A binder for this site on holo-[acyl-carrier-protein] synthase from Campylobacterales faces a mixed chemical surface. The site is built mostly from strands, where aliphatic side chains lie among hydroxyl and charged groups, so a partner has to cover nonpolar surface while accommodating groups that would otherwise interact with water. The binder considered here is a three-helix minibinder of 66 residues. All structures and binding effects described are computed rather than measured, however plausible they seem.

Target sequence: MIGIDVIKISRMNRLIERFGEKGLRRFLSEDEITLVKSYKTAAGFWAAKEAFSKALGTGIGAECSFFDMKIYKSEKGAPLFALSKNIIEKFKIIDTSLSITHDGDYAISVVNIESENLSTADKIKQF

Starting binder sequence: SAAKRRGLLRLIRQLEDSARDFREDGADELARKIERILAISQRAYRNRDYDAPKRIARILARILRE

Co-folded model of the target and the binder:
């Protein structure tokens, strides 16, 4: 399952200028905010969470909230998802990949999700 | 499978929407990159290659870095 999302960095800049750190708390935990060194980083994280929800096919809402996902960095600095137990179990998630790219005024995130839910559908007999 | 088919259709719609939005914003080089991936994804759909999304994600990430 794959999702893509795009966020304008200038739109993120306006959000933070208007609401300060409260703007970040709408979609990031305190741990994630410590990783935000610029508006570019914040835009990338928003696009990553939106792309994740698109990969699930849910969008952000009752089935998948911004707070079911925490972005952290690997030892080599690559972004990774930590996921809530609830969302892993609900969607039978076994692996994820995340790529965050910045290009001009855009942050673009690409997410792939591997899930056993597709395997469950394939176990249903079809002919 | 039907779930993999639906997943590829969702990707195609996401790429279409992204390309349109980039064109409307005047980000034509980025739109052209997205349209290249859109064409690859549409070809995979016509060929019933519903396992393509993982490969397409890697290709998209590479093209975006160009």
């Amino acid at each position: 399952m794959i999702g893509i999302d795009v966020i304008k960095i200038s739109r993120m800049n306006r959000l933070i200028e208007r609401f300060g750190e409260k703007g970040l708390r709408r979609f990031l935990s305190e741990d994630e905010i410590t990783l935000v060194k610029s508006y570019k980083t914040a835009a990338g994280f928003w696009a990553a969470k939106e792309a994740f929800s698109k990969a699930l096919g849910t969008g952000i809402g009752a089935e998948c909230s911004f707070f079911d996902m925490k972005i952290y960095k690997s030892e080599k600095g690559a972004p990774l998802f930590a996921l809530s137990k609830n969302i892993i179990e609900k969607f039978k998630i076994i692996d994820t990949s995340l790529s965050i790219t910045h290009d001009g005024d855009y942050a673009i995130s690409v997410v792939n999700i591997e899930s056993e839910n597709l395997s469950t559908a394939d176990k249903i007999k079809q002919f | 499978s039907a779930a993999k088919r639906r997943g590829l259709l969702r990707l195609i719609r996401q790429l279409e929407d992204s390309a349109r939005d980039f064109r409307e914003d005047g980000a034509d080089e980025l739109a052209r990159k997205i349209e290249r991936i859109l064409a690859i994804s549409q070809r995979a759909y016509r060929n019933r290659d519903y396992d393509a999304p993982k490969r397409i994600a890697r290709i998209l990430a590479r093209i975006l870095r160009e």

In the starting model, binder helix 1 runs past target I2, I4, V6, K8 and Y106. Helix 2 meets target D103, Y106 and I108, and helix 3 lies against target I2, T101, I108, V110 and E114. Each variant is made from the running best, initially the starting design, and compared with it.

## Variant 1: A57G

The predicted outcome of A57G is no real change in binding to the target. Binder A57, in helix 3, rests against target I2, whereas glycine only grazes target I2 and V110. The methyl group appears to contribute little, and the starting design remains the running best.

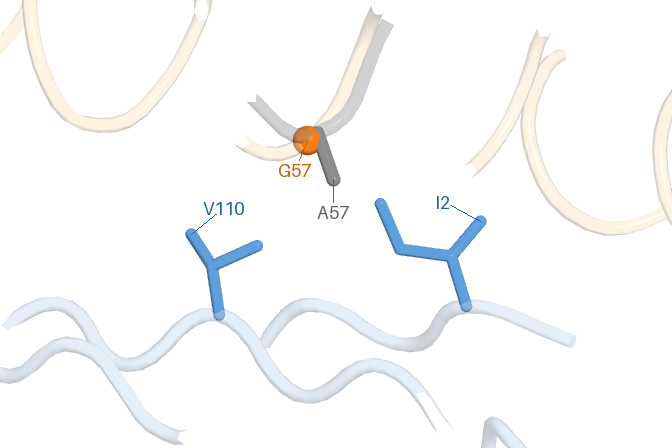
A57G near target I2 and V110, with the old side chain in gray, the new one in orange and target residues in blue. These views use one predicted model apiece and draw its polar contacts as dashes; the text counts only contacts that most of the models share.

## Variant 2: K33Y

K33Y is expected to weaken the complex greatly. Binder K33, in helix 2, forms a salt bridge with target D103. The tyrosine variant cannot be placed reliably, so its contacts are unknown. Replacing a flexible cation with a bulky neutral ring plausibly deprives the target carboxylate of its partner. Lysine is retained.

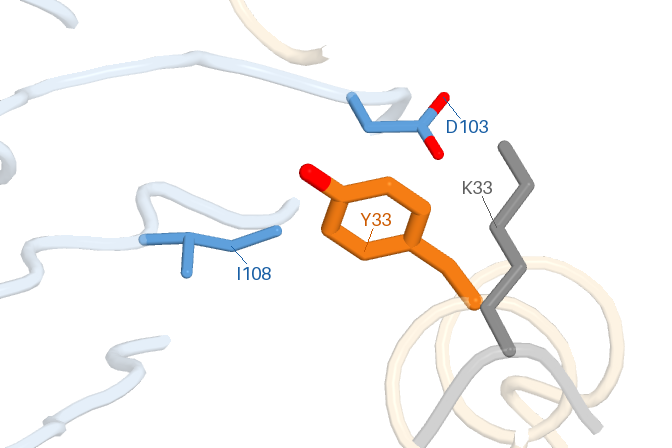
K33Y, shown with target D103 and I108.

## Variant 3: F22L

For F22L, predicted binding moves sharply upward. Binder F22, in helix 1, contacts target V6 and Y106, and leucine keeps only the Y106 contact. Elsewhere, binder L11 and L15 gain contact with target I4 and binder K54 forms a salt bridge with target D95, while binder A57 loses contact with target I2. The smaller side chain may let helix 1 settle more closely along the target strand. F22L enters the running best.

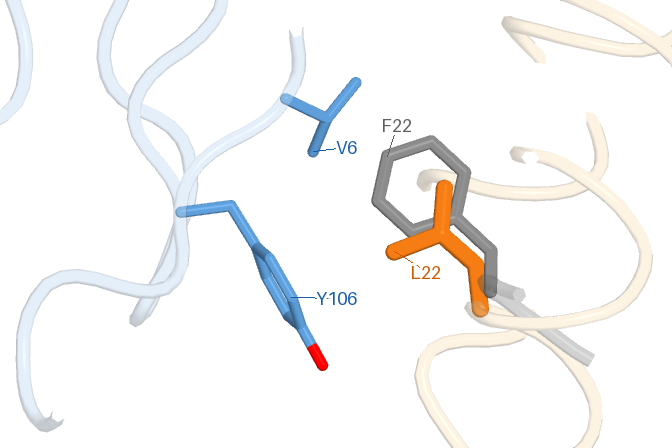
F22L, shown with target V6 and Y106.

## Variant 4: A2K

Following A2K, the modelled complex is about equally stable. This position lies at the start of binder helix 1, and neither alanine nor lysine engages the target consistently. The added charge seems to find no lasting partner, and the mutation is not kept.

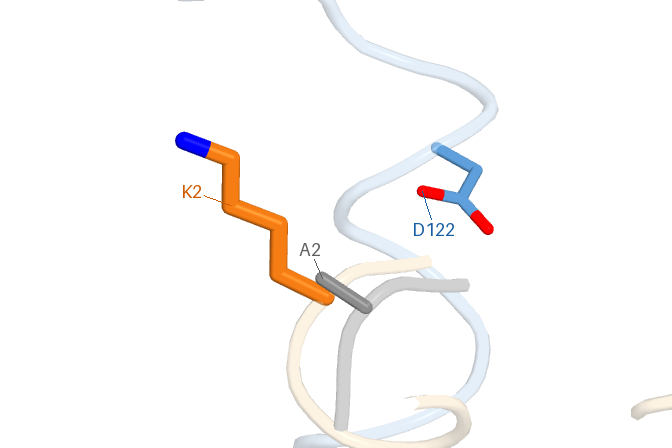
A2K, shown with target D122.

## Variant 5: L11F

The outcome of L11F is a large predicted gain in binding. Binder L11, in helix 1, touches target I2 and I4, and phenylalanine extends this contact over the intervening G3. Because glycine has no side chain, it probably leaves a shallow space that a flat ring can cover. The gain comes despite loss of the salt bridge between binder K54 and target D95. L11F joins F22L in the running best.

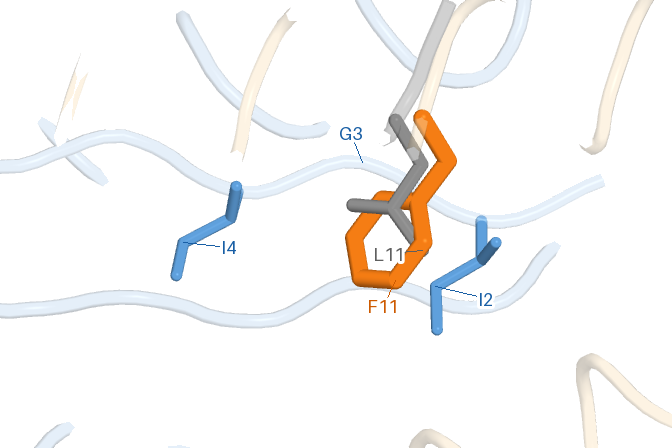
L11F, shown with target I2, G3 and I4.

## Variant 6: P53A

P53A is expected to leave the strength of the complex essentially unchanged. At this position in binder helix 3, both proline and alanine lie against target I2. A small nonpolar side chain appears sufficient, with no particular need for the proline ring. The running best keeps P53.

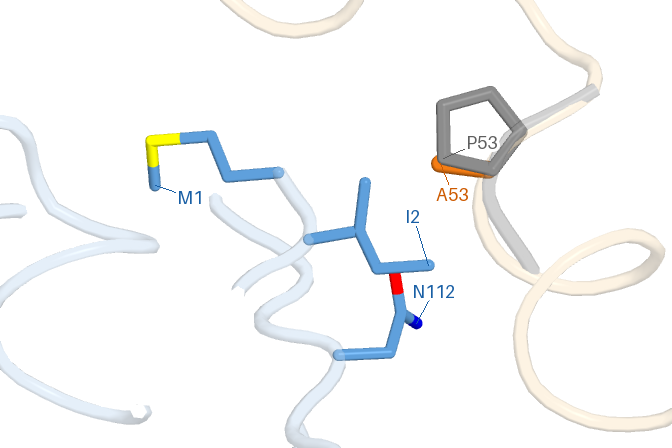
P53A, shown with target M1, I2 and N112.

## Variant 7: D28N

For D28N, predicted binding shows no clear shift in either direction. Neither the aspartate nor its neutral amide counterpart, in binder helix 2, makes a persistent contact with the target. The charge here therefore seems unimportant to the interface, and D28 stays.

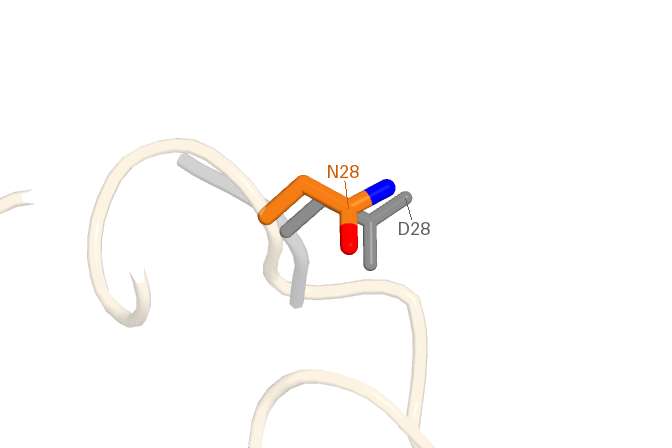
D28N, with no target residue near enough to be drawn.

## Variant 8: A61S

Following A61S, the complex is predicted to be about as stable as before. Binder A61, in helix 3, only brushes target S99, whereas serine forms a hydrogen bond with it. Binder A3 also gains contact with target L118. The new bond may merely repay the cost of taking the hydroxyl groups out of water, and the mutation is not carried forward.

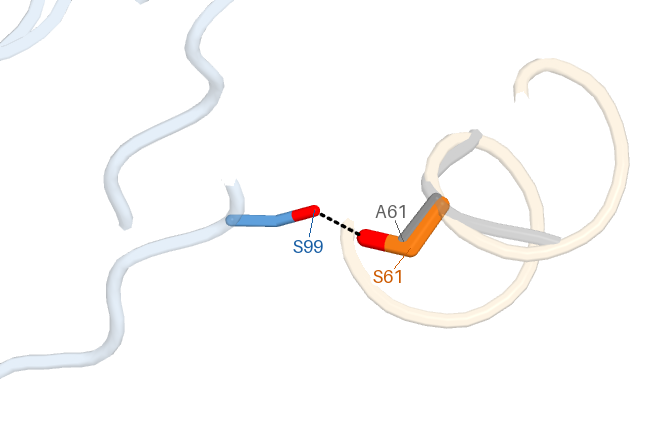
A61S, shown with target S99.

## Variant 9: F11H

The computed outcome of F11H is a large loss of binding. Binder F11 spans target I2, G3 and I4, but histidine reaches only I2. The hydrogen bond from binder Q14 to the backbone of target I4 also disappears. A smaller, more polar ring seems to cover this nonpolar patch poorly and may unsettle the next turn of helix 1. F11 is retained.

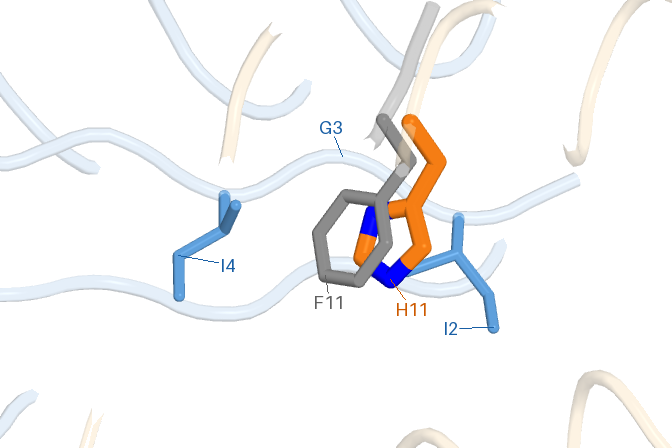
F11H, shown with target I2, G3 and I4.

## Variant 10: L8H

L8H is expected to weaken the complex. Neither leucine nor histidine at this position in binder helix 1 stays in contact with the target, so the contacts do not explain the result. An effect on the binder's own fold is possible, since histidine is more polar and less inclined to form a helix. The running best keeps L8.

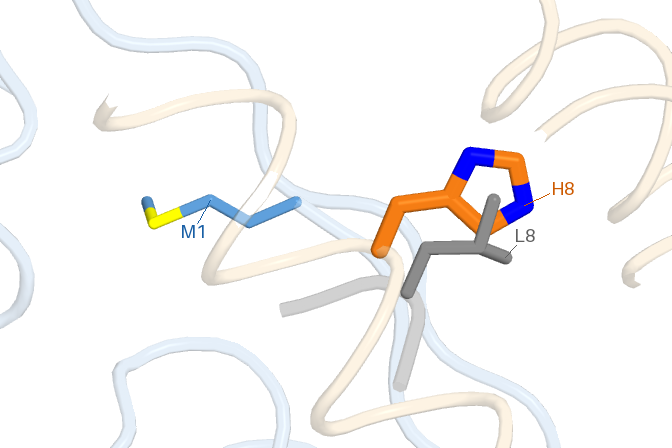
L8H, shown with target M1.

## Variant 11: D25I

For D25I, predicted binding moves sharply downward. Binder D25, at the end of helix 1, forms a salt bridge with target K8 and a hydrogen bond with target Y106. Isoleucine can form neither and simply leans against the tyrosine. Nonpolar contact apparently fails to make up for the lost polar interactions, and the mutation is discarded.

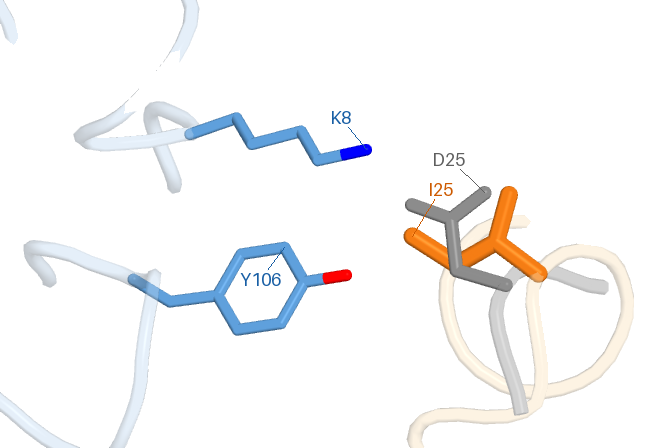
D25I, shown with target K8 and Y106.

## Variant 12: F11I

Following F11I, the modelled complex is much less stable. Isoleucine keeps the contact with target I2 but gives up those that phenylalanine makes with G3 and I4. Nearby in helix 1, binder Q14 gains contact with target I4, while binder R10 loses contact with target G57. Taken with the leucine and histidine results, this suggests that the position needs both nonpolar character and the reach of a broad ring. F11 stays.

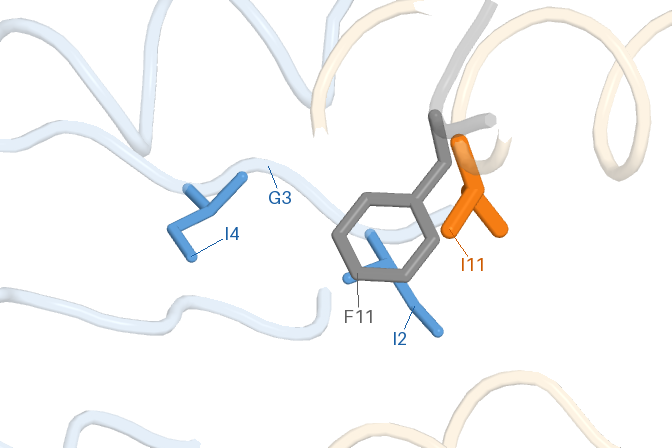
F11I, shown with target I2, G3 and I4.

## Variant 13: L60A

The predicted outcome of L60A is a gain in binding. Binder L60, in helix 3, sits against target V110, and alanine does the same, so the contacts alone do not account for the improvement. One possibility is that leucine crowds this spot and a methyl group fits with less strain. L60A joins F22L and L11F in the running best.

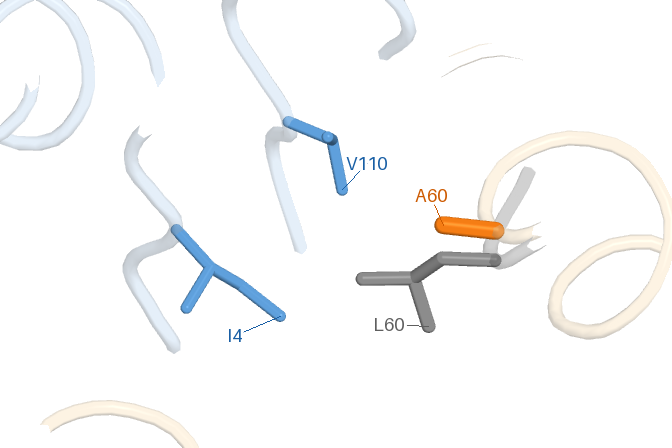
L60A, shown with target I4 and V110.

## Variant 14: L64P

L64P is expected to make the complex weaker. Binder L64, near the end of helix 3, contacts target T101 and I108, whereas proline touches only T101. Proline also lacks the backbone amide hydrogen used in helical hydrogen bonding, so lost nonpolar contact and local distortion may both contribute. L64 is retained.

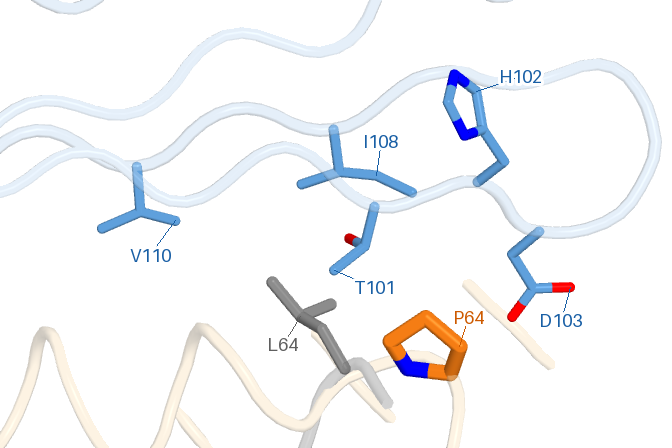
L64P, shown with target T101, H102, D103, I108 and V110.

## Variant 15: D25Q

For D25Q, predicted binding stays about level. Glutamine at the end of binder helix 1 loses the salt bridge with target K8 but preserves the hydrogen bond to target Y106. Isoleucine loses both and fares far worse, which suggests that hydrogen bonding matters more here than negative charge. With no clear gain, the running best keeps D25.

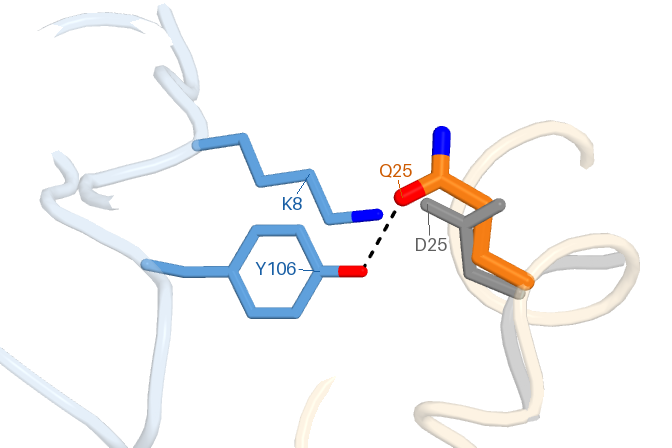
D25Q, shown with target K8 and Y106.

## Variant 16: I56R

Following I56R, the computed stability of the complex is much the same. Arginine in binder helix 3 contacts target I2 as isoleucine does, presumably through the aliphatic part of its side chain. Binder P53 loses contact with target I2, and binder K54 loses both its packing and its salt bridge with target E114. These interactions may be minor, or their loss may be offset in some other way. The mutation is not kept.

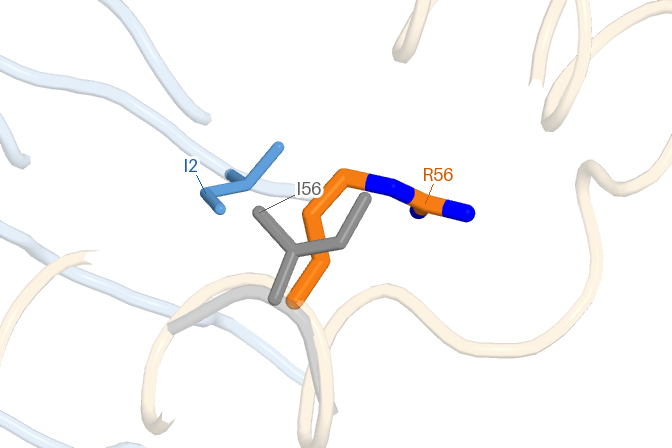
I56R, shown with target I2.

## Variant 17: L15V

The predicted outcome of L15V is no appreciable change in binding. Binder L15, in helix 1, rests on target I4, which the shorter valine scarcely reaches. This contact seems secondary, perhaps because binder F11 also covers that target residue. L15 remains in the running best.

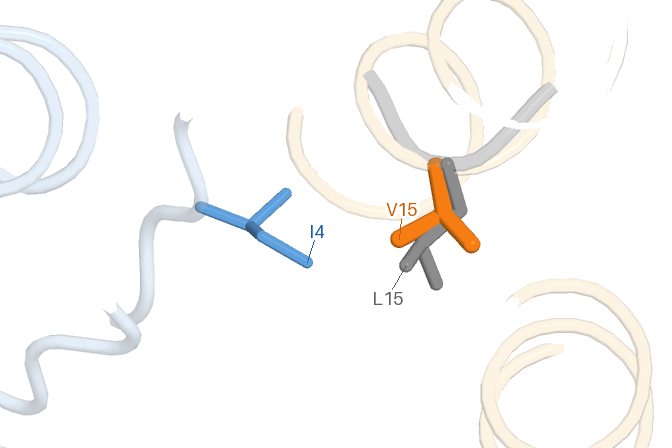
L15V, shown with target I4.

## The overall best design

The best design carries L11F, F22L and L60A, and is predicted to bind far better than the starting design.

Final binder sequence: SAAKRRGLLRFIRQLEDSARDLREDGADELARKIERILAISQRAYRNRDYDAPKRIARIAARILRE

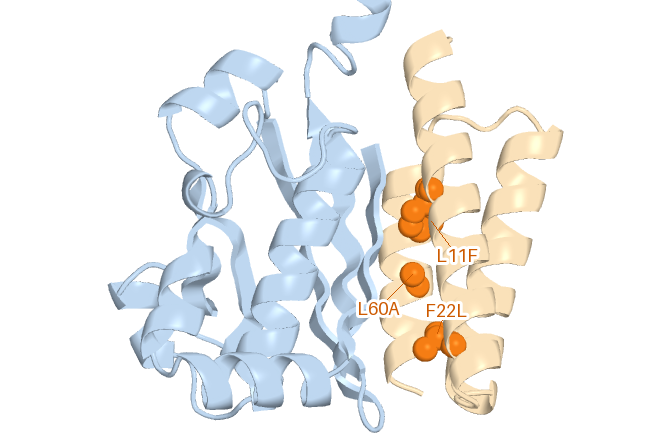
The whole final complex, with the target in pale blue, the binder in pale orange and the side chains that differ from the start as orange spheres.

## What the predictions favor

The final interface is modelled with confidence, and the largest predicted gains lie in binder helix 1. At binder position 11, the predictions favor a broad nonpolar ring across target I2, G3 and I4, with phenylalanine far ahead of leucine, isoleucine and histidine. Greater bulk is not favored everywhere. Leucine is preferred to phenylalanine at binder position 22, beside target Y106, and alanine to leucine at binder position 60, against target V110.

The preferred polar residues are a hydrogen-bonding side chain at binder position 25, where aspartate or glutamine can engage target Y106, and lysine at binder position 33, opposite target D103. Binder Q14 bonds to the backbone of target I4, and binder L30 contacts target D103, Y106 and I108, although no variant tests either directly. The substitutions tried at binder positions 2, 15, 28, 53, 56, 57 and 61 make little predicted difference.

The predictions argue against isoleucine at binder position 25, tyrosine at 33, proline at 64, where leucine reaches target I108, and histidine at 8, even though that position has no lasting contact with the target. Overall, they favor a binder with intact helices, nonpolar side chains sized to each part of the strand surface, and polar partners for target Y106 and D103.